# Fitting an antibody to a methionine-rich face of Alba

How does an antibody cover a surface that is both oily and positively charged? This site on the DNA/RNA-binding protein Alba combines methionine-rich helical surface, a short stretch of strand and lysine-bearing loops. Burying nonpolar atoms is generally favorable, but polar groups stripped of water need new partners.

Target sequence: MAKNDDNKVFIGRKKTMNYVMAAMMVLNDKPVRLLARGRSISLAVDVAEIVMNRFIKGCTYGEIIVGTETITNTDGTSSNVSSMEIEIIPPKK

Starting antibody Fv: VH: QVQLVQSGAEVKKPGASVKVSCKAFGYTFTDDRIHWVRQAPGQGLEWVGWINPDDGDTNYAQKFQGRVTMTRDTSISTAYMELSRLRSDDTAVYYCARGDGTTHVLDIWGQGTMVTVSS VL: DIQMTQSPSSVSASVGDRVTIACRASESIDLFLNWYQQRPGKAPQLLIYAAEYLESGVPSRFSGSGSGTDFTLTINSLQPEDFATYYCQQIESSRLTFGGGTKLEIK

Predicted complex (target, then binder):
Amino acid sequence: MAKNDDNKVFIGRKKTMNYVMAAMMVLNDKPVRLLARGRSISLAVDVAEIVMNRFIKGCTYGEIIVGTETITNTDGTSSNVSSMEIEIIPPKK
Amino acid sequence: QVQLVQSGAEVKKPGASVKVSCKAFGYTFTDDRIHWVRQAPGQGLEWVGWINPDDGDTNYAQKFQGRVTMTRDTSISTAYMELSRLRSDDTAVYYCARGDGTTHVLDIWGQGTMVTVSS
Amino acid sequence: DIQMTQSPSSVSASVGDRVTIACRASESIDLFLNWYQQRPGKAPQLLIYAAEYLESGVPSRFSGSGSGTDFTLTINSLQPEDFATYYCQQIESSRLTFGGGTKLEIK
Repeated sequence: MAKNDDNKVFIGRKKTMNYVMAAMMVLNDKPVRLLARGRSISLAVDVAEIVMNRFIKGCTYGEIIVGTETITNTDGTSSNVSSMEIEIIPPKK
Repeated sequence: QVQLVQSGAEVKKPGASVKVSCKAFGYTFTDDRIHWVRQAPGQGLEWVGWINPDDGDTNYAQKFQGRVTMTRDTSISTAYMELSRLRSDDTAVYYCARGDGTTHVLDIWGQGTMVTVSS
Repeated sequence: DIQMTQSPSSVSASVGDRVTIACRASESIDLFLNWYQQRPGKAPQLLIYAAEYLESGVPSRFSGSGSGTDFTLTINSLQPEDFATYYCQQIESSRLTFGGGTKLEIK
């Protein structure tokens, strides 16, 4: 598993509030990027909206990047999967 | 089933070192951190530090800087904590716990290892 | 380091009672607070994370609240298995700290 960058939260199969907490920790200091693939994309949007509407009001969206990534499966075959990156910018102080 | 299993109790003399192990089961060992928390008899919980099994990076409580070393062997999914120059007030149960790599929520705990330091 | 102060240090209560335990941080920790339960002779167990969210399998009689510096754990209708020591823990800073604990004893 590659190390996370300081400003990135990779959305996977953990609890929603785990990702919300992680995003808020980054947002204390700098914009956060939520990265998700496939089914995790819906969760990434939920996390962003929860942060912005319930916890840190005044955040804005930055870049939103939608794409396709080719991954190599354990059996050596390739799969294409949808991907999304969501940037959240904290309010100015 | 996610589980952390620790090595057995140790009895040590002052000045010695102790090395406690913590073996992980049921999850990808390198995905999360291993924290160490100790508890002296009748006392509260005291955080000792964590290790990131992926890259071996560590973070120690100030109190233990210079006396504690945390390591891991990813081939056997095992973390280690070594405490040197033991003294009687190091007598405690030492727990390992799995912590989320970013949030440090400690969701799975080992059974604890009693370390007794006496002359 | 961020100091965590729990009160009371102990409390006596009866089965069926409602108990509230307080935890105060020396500086704001937003919602970055966990609660752990430790039954006698056992390892701690995660009870609540992010101030108010119950860990899987934790009974609904437990609830957490607070943000910033002041947090509470509430147990409604105490059960025999709830007589334990409760610890709060901040996870906001790089060096984690626990509160001193609150021992809940049967009256």

HC and LC mark the binder's heavy and light chain residues, and numbering runs sequentially along each chain rather than by an antibody scheme. All structures and binding effects here are computed, not measured.

## Round 1: HC T to Y at position 102, LC D to Q at position 30

Q: HC T102 rests against target A22, and LC D30 grazes target N28. Would mutating them to Y and Q, respectively, be a step backward?

A: No, it is predicted to be a large step forward, and both mutations are carried on. HC Y102 keeps target A22, reaches K3 and V9, and hydrogen bonds to the F10 backbone. LC Q30 hydrogen bonds to target N28, while LC L31 gains target M21. The longer side chains probably bridge gaps, though their contributions cannot be separated.

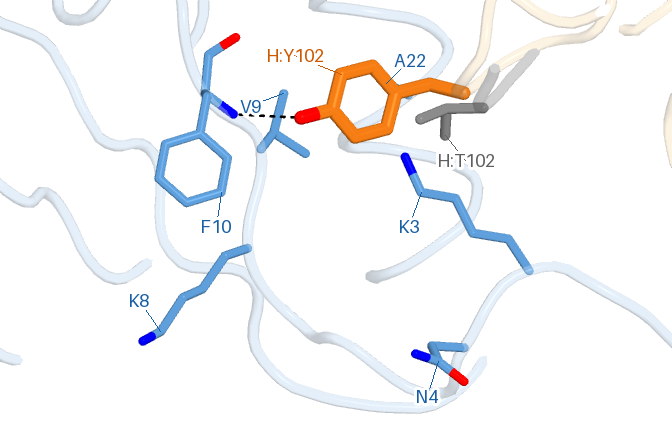
HC T to Y at position 102, with the old side chain gray, the new one orange, and target residues including K3, V9, F10 and A22 blue. Here and below, any dashes link polar atoms that lie close in one sampled model; a bond that most other predictions lack is treated as absent in the text.

## Round 2: LC L to M at position 31, LC Y to D at position 49

Q: LC L31 touches target M21, M24 and F55, and the framework residue LC Y49 lies against target K15 and M17. Could M and D in their places weaken the interaction?

A: Yes, it is expected to weaken, so neither is kept. LC M31 has the same partners as the leucine. LC D49 forms a salt bridge with target K15 but leaves M17, suggesting that a charge pair does not repay the lost nonpolar cover.

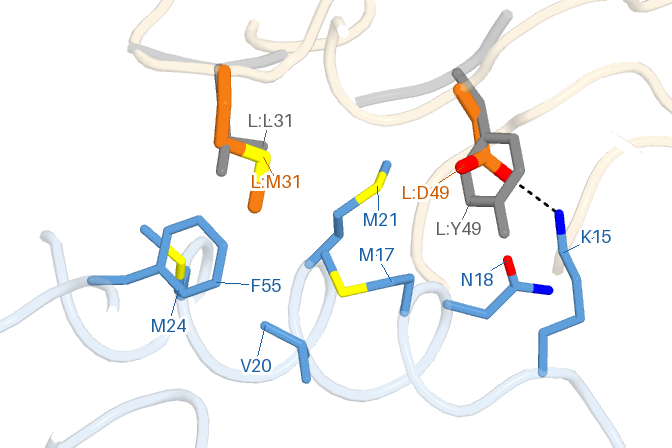
LC L to M at position 31 and Y to D at position 49, with target K15, M17, M21, M24 and F55.

## Round 3: HC Y to E at position 102, LC L to F at position 31

Q: HC Y102 meets target K3, V9, A22 and the F10 backbone, while LC L31 meets target M21, M24 and F55. If the best design so far acquired E and F here, which way would binding move?

A: Sharply downward, by prediction, and both are dropped. The variant cannot be placed reliably, so its contacts are unknown. Glutamate may be costly to bury beside target V9 and A22, or the rigid phenylalanine may crowd its neighbors.

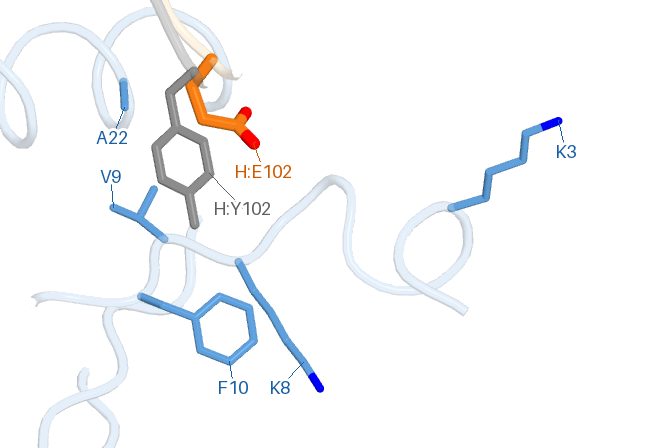
HC Y to E at position 102, with target K3, V9, F10 and A22.

## Round 4: LC A to I at position 50, LC E to D at position 52

Q: In CDR-L2, LC A50 sits against target M21, and LC E52 has no lasting target contact. Rate mutating them to I and D: helps, hurts, or neutral?

A: It hurts predicted binding badly, and neither stays. LC I50 still touches target M21, and LC Y53 gains target F55. However, LC L31 loses target M21 and LC Y49 loses target K15. The branched isoleucine may disturb a close fit.

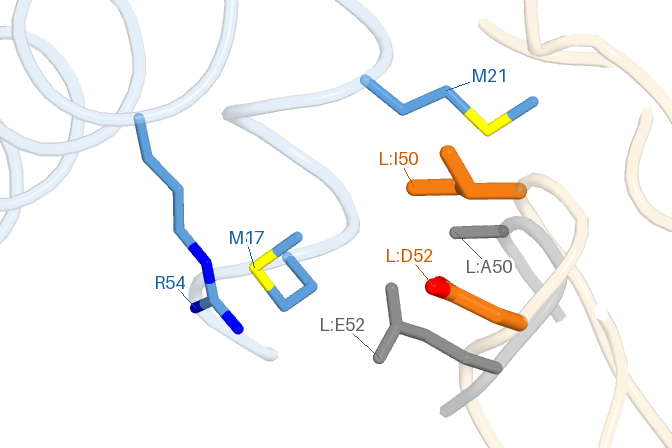
LC A to I at position 50 and E to D at position 52, with target M17, M21 and R54.

## Round 5: HC W to Y at position 50, HC Y to V at position 102

Q: HC W50, in CDR-H2, has no regular target partner, while HC Y102 spans target K3, V9, F10 and A22. What would you expect Y and V here to do to binding, if anything?

A: Weaken it, according to the prediction, so both are set aside. HC Y50 also lacks a partner, and HC V102 retains only target A22. Valine seems too short to reach the strand, and its side chain cannot hydrogen bond.

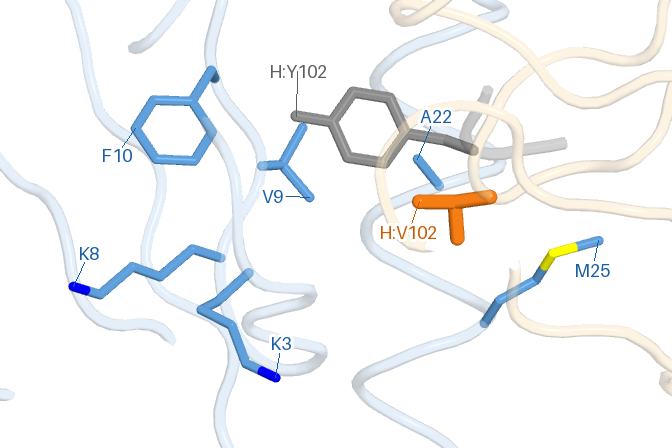
HC Y to V at position 102, with target K3, V9, F10 and A22.

## Round 6: HC G to R at position 101, HC Y to H at position 102

Q: In CDR-H3, HC G101 brushes target K3 and K14, while HC Y102 contacts target K3, V9, A22 and the F10 backbone. Would R and H here set the binder back?

A: No, computed binding improves, and both join the best design so far. HC R101 leans on target F10. HC H102 touches target V9, F10 and A22 and hydrogen bonds to the K8 and F10 backbone. A fuller grip on the strand plausibly outweighs the loss of a salt bridge between LC E55 and target K15.

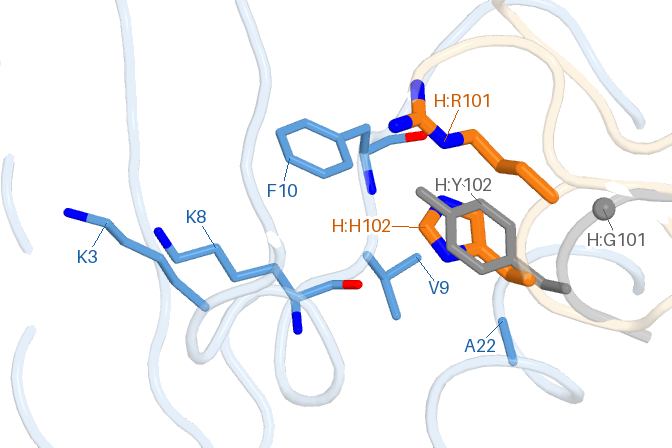
HC G to R at position 101 and Y to H at position 102, with target K8, V9, F10 and A22.

## Round 7: HC D to R at position 32, HC H to A at position 102

Q: HC D32, in CDR-H1, forms a salt bridge with target K14, and HC H102 holds the target's strand and A22. Could R and A in their places loosen the interaction?

A: Yes, it is predicted to weaken greatly, and neither is kept. No dependable bound structure emerges. Arginine would presumably repel target K14, while alanine lacks histidine's reach and hydrogen-bonding ring.

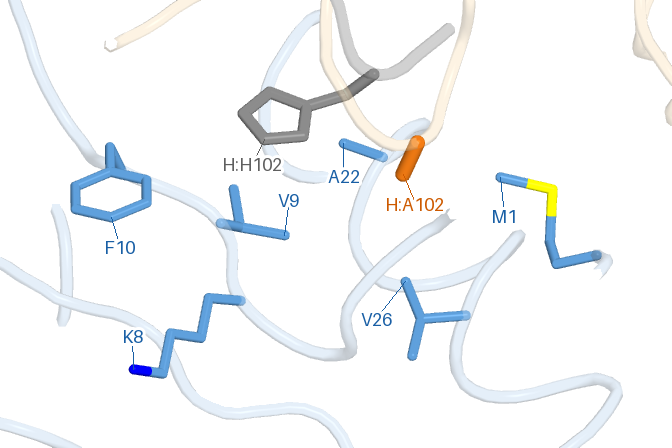
HC H to A at position 102, with target K8, V9, F10 and A22.

## Round 8: LC Y to R at position 53, LC I to D at position 91

Q: LC Y53 covers target M17, and LC I91, in CDR-L3, covers target M21 and M25. Suppose the best design so far takes R and D here: where would binding go?

A: Far downward in the model, so both are discarded. The binding arrangement is uncertain, but both mutations put charges where methionines were covered. Shedding water there without a countercharge is probably expensive.

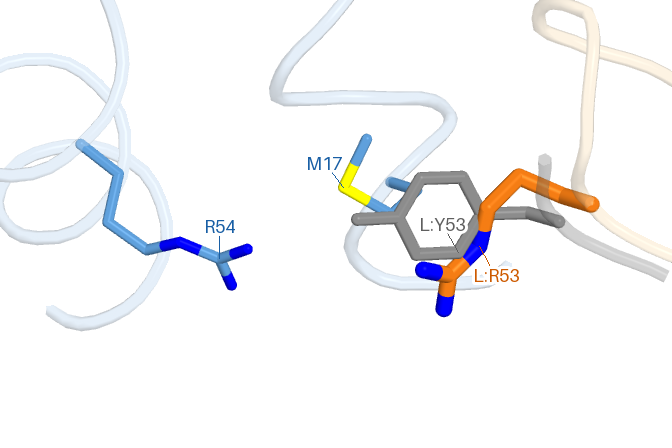
LC Y to R at position 53, with target M17 and R54.

## Round 9: HC H to R at position 102, HC T to Y at position 103

Q: HC H102 contacts target K8, V9, F10 and A22. HC T103 hydrogen bonds to target N18 and nestles among M21, A22 and M25. Does mutating them to R and Y help, hurt, or change nothing?

A: It hurts modelled binding severely, and neither is retained. With no trustworthy placement, contacts cannot explain the result. The larger side chains may not fit between CDR-H3 and the target.

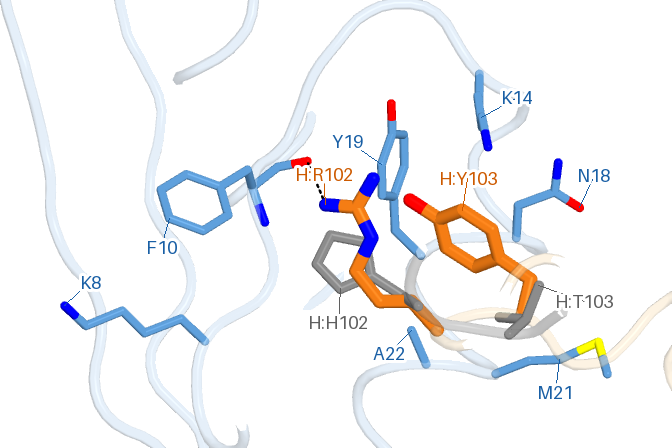
HC H to R at position 102 and T to Y at position 103, with target F10, N18, M21 and A22.

## Round 10: HC D to N at position 100, LC Y to Q at position 53

Q: HC D100 makes a salt bridge with target K14 and a hydrogen bond to N18, while LC Y53 rests on target M17. What should N and Q here do to binding strength?

A: A large loss is predicted, and the best design so far stands. The new contacts are unresolved. Asparagine preserves aspartate's shape but removes its charge, and glutamine offers less nonpolar surface than tyrosine; either could be responsible.

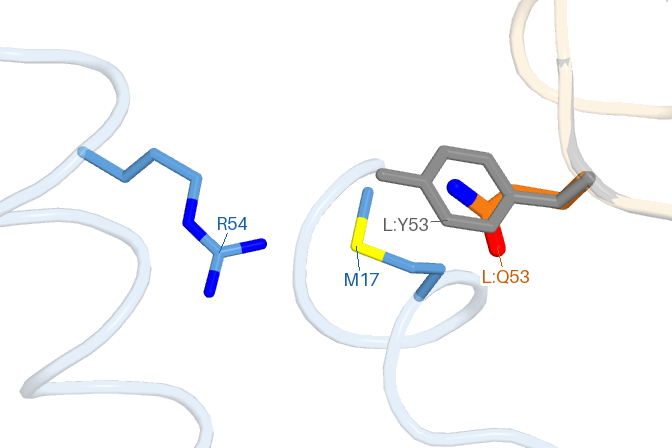
LC Y to Q at position 53, with the variant laid onto the earlier design's pose beside target M17 and R54.

## Round 11: LC Y to I at position 49, LC E to K at position 92

Q: LC Y49 lies against target K15 and M17, and LC E92 only skims target N28. Would I and K here be a step backward?

A: No, the prediction is a step forward, and both are carried on. LC I49 touches target M17, N18 and M21, while LC K92 has no stable target partner. HC R98 now sits near the like-charged target K14. Isoleucine may fit the helix better, although the charge reversal could also contribute.

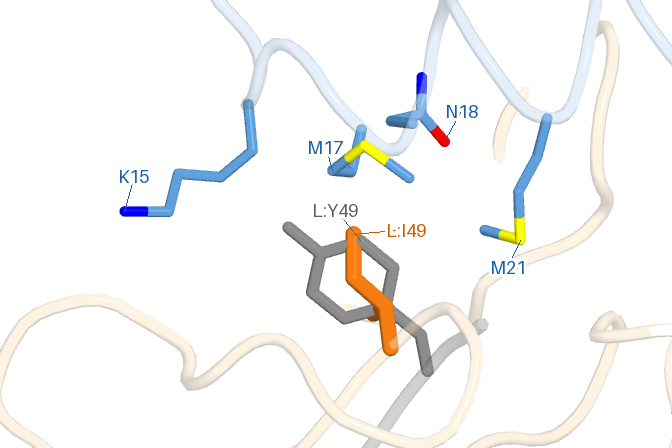
LC Y to I at position 49, with target K15, M17, N18 and M21.

## Round 12: HC H to Y at position 102, LC Q to G at position 30

Q: HC H102 touches target V9, F10 and A22 and bonds to the F10 backbone. LC Q30 hydrogen bonds to target N28. Could Y and G here weaken the interaction?

A: Yes, weaker binding is expected, so neither stays. HC Y102 keeps the backbone bond and target V9 and A22, but neither it nor HC R101 nestles against target F10. LC G30 loses target N28, and LC I49 loses target N18. The cost may be shared between the chains.

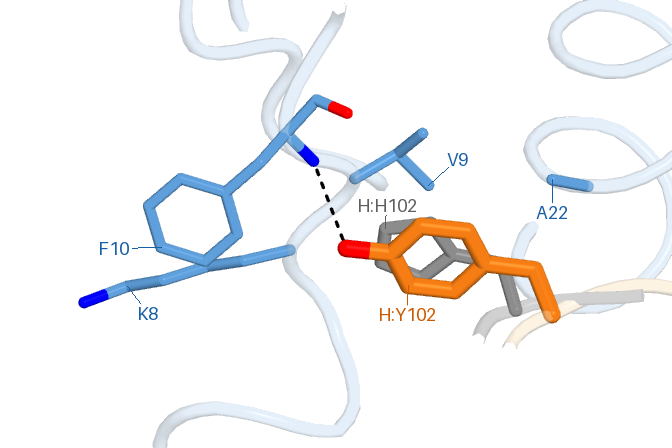
HC H to Y at position 102, with target K8, V9, F10 and A22.

## Round 13: HC R to K at position 101, HC H to Y at position 102

Q: HC R101 and HC H102 both lean on target F10, the histidine also touching V9 and A22. If the best design so far acquired K and Y here, which direction would binding move?

A: Downward, by prediction, and both are dropped. HC K101 merely grazes target K14. HC Y102 keeps target V9, A22 and the backbone bond, but the close fit against F10 is gone. LC I49 again loses target N18. Preserving a positive charge and a ring is apparently not enough; shape seems to matter.

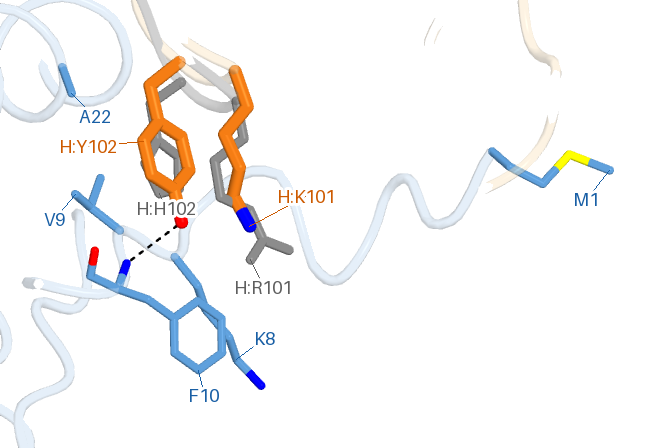
HC R to K at position 101 and H to Y at position 102, with target V9, F10 and A22.

## Round 14: HC D to E at position 107, LC A to I at position 50

Q: HC D107 hardly reaches target K14, and LC A50 sits against target M21. How would you rate E and I here: helpful, harmful, or neutral?

A: Harmful to computed binding, so neither is kept. HC E107 forms a salt bridge with target K14, and LC I50 touches target M17 and M21. Some neighbors gain contacts too, but HC T103 loses target N18 and LC L31 loses target M21. As in round 4, extra bulk at LC position 50 may unsettle its surroundings.

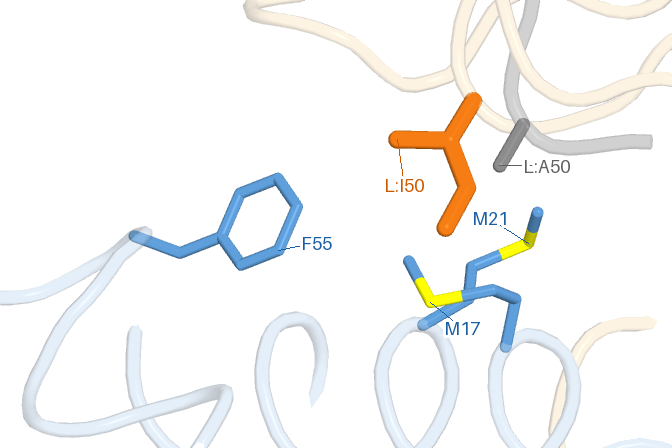
LC A to I at position 50, with target M17, M21 and F55.

## Round 15: HC R to N at position 98, HC T to Y at position 103

Q: HC R98 lies near the positive target K14, and HC T103 contacts target N18, M21, A22 and M25. What effect, if any, would you expect from N and Y here?

A: Much weaker binding is predicted, and both are set aside. HC N98 hydrogen bonds to target R13 and K14, and HC D107 pairs with that lysine. However, HC Y103 keeps only target A22 and M25, and HC D100 loses its bonds to target K14 and N18. Tyrosine may distort the loop, which would also fit round 9.

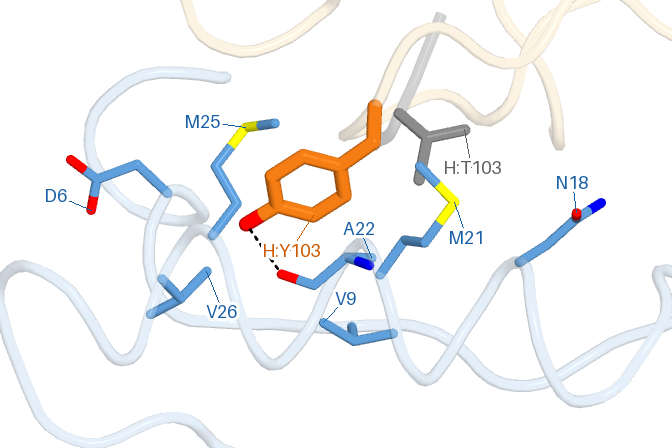
HC T to Y at position 103, with target N18, M21, A22 and M25.

## What this target wants from a binder

The best design overall comes from round 11 and is predicted to bind far better than the start. It differs by HC R101 and H102 and by LC Q30, I49 and K92.

Final sequence: VH: QVQLVQSGAEVKKPGASVKVSCKAFGYTFTDDRIHWVRQAPGQGLEWVGWINPDDGDTNYAQKFQGRVTMTRDTSISTAYMELSRLRSDDTAVYYCARGDRHTHVLDIWGQGTMVTVSS VL: DIQMTQSPSSVSASVGDRVTIACRASESIQLFLNWYQQRPGKAPQLLIIAAEYLESGVPSRFSGSGSGTDFTLTINSLQPEDFATYYCQQIKSSRLTFGGGTKLEIK

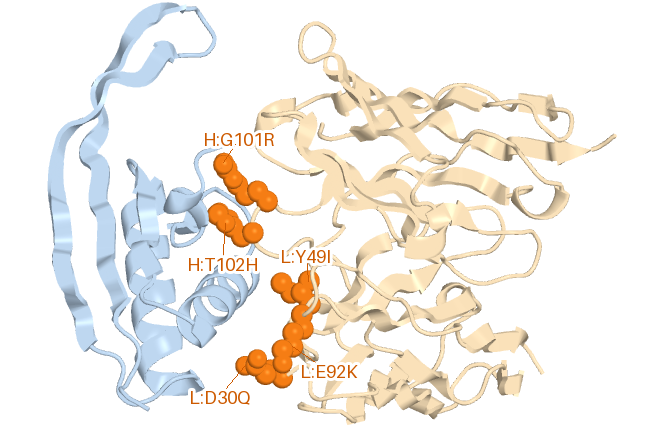
The whole final complex, with the target pale blue, the binder pale orange, and side chains that differ from the start as orange spheres.

The predictions favor uncharged, largely nonpolar cover for target M17, M21, M24 and M25, supplied by LC L31, F32, I49, Y53 and I91 around a small LC A50. On CDR-H3, they favor a compact HC T103 that bonds to target N18, together with HC R101 and H102 against target F10, where a hydrogen-bonding ring can engage the strand's backbone. They also favor acidic HC D32 and D100 facing target K14, and an amide at LC position 30 long enough to reach target N28.

They disfavor charges against the methionines, removal of the acids beside target K14, extra bulk at LC position 50 or HC position 103, and small or charged side chains at HC position 102. A new salt bridge does not guarantee a predicted gain when other contacts are lost. Because the mutations come in pairs, each single-position preference remains an inference.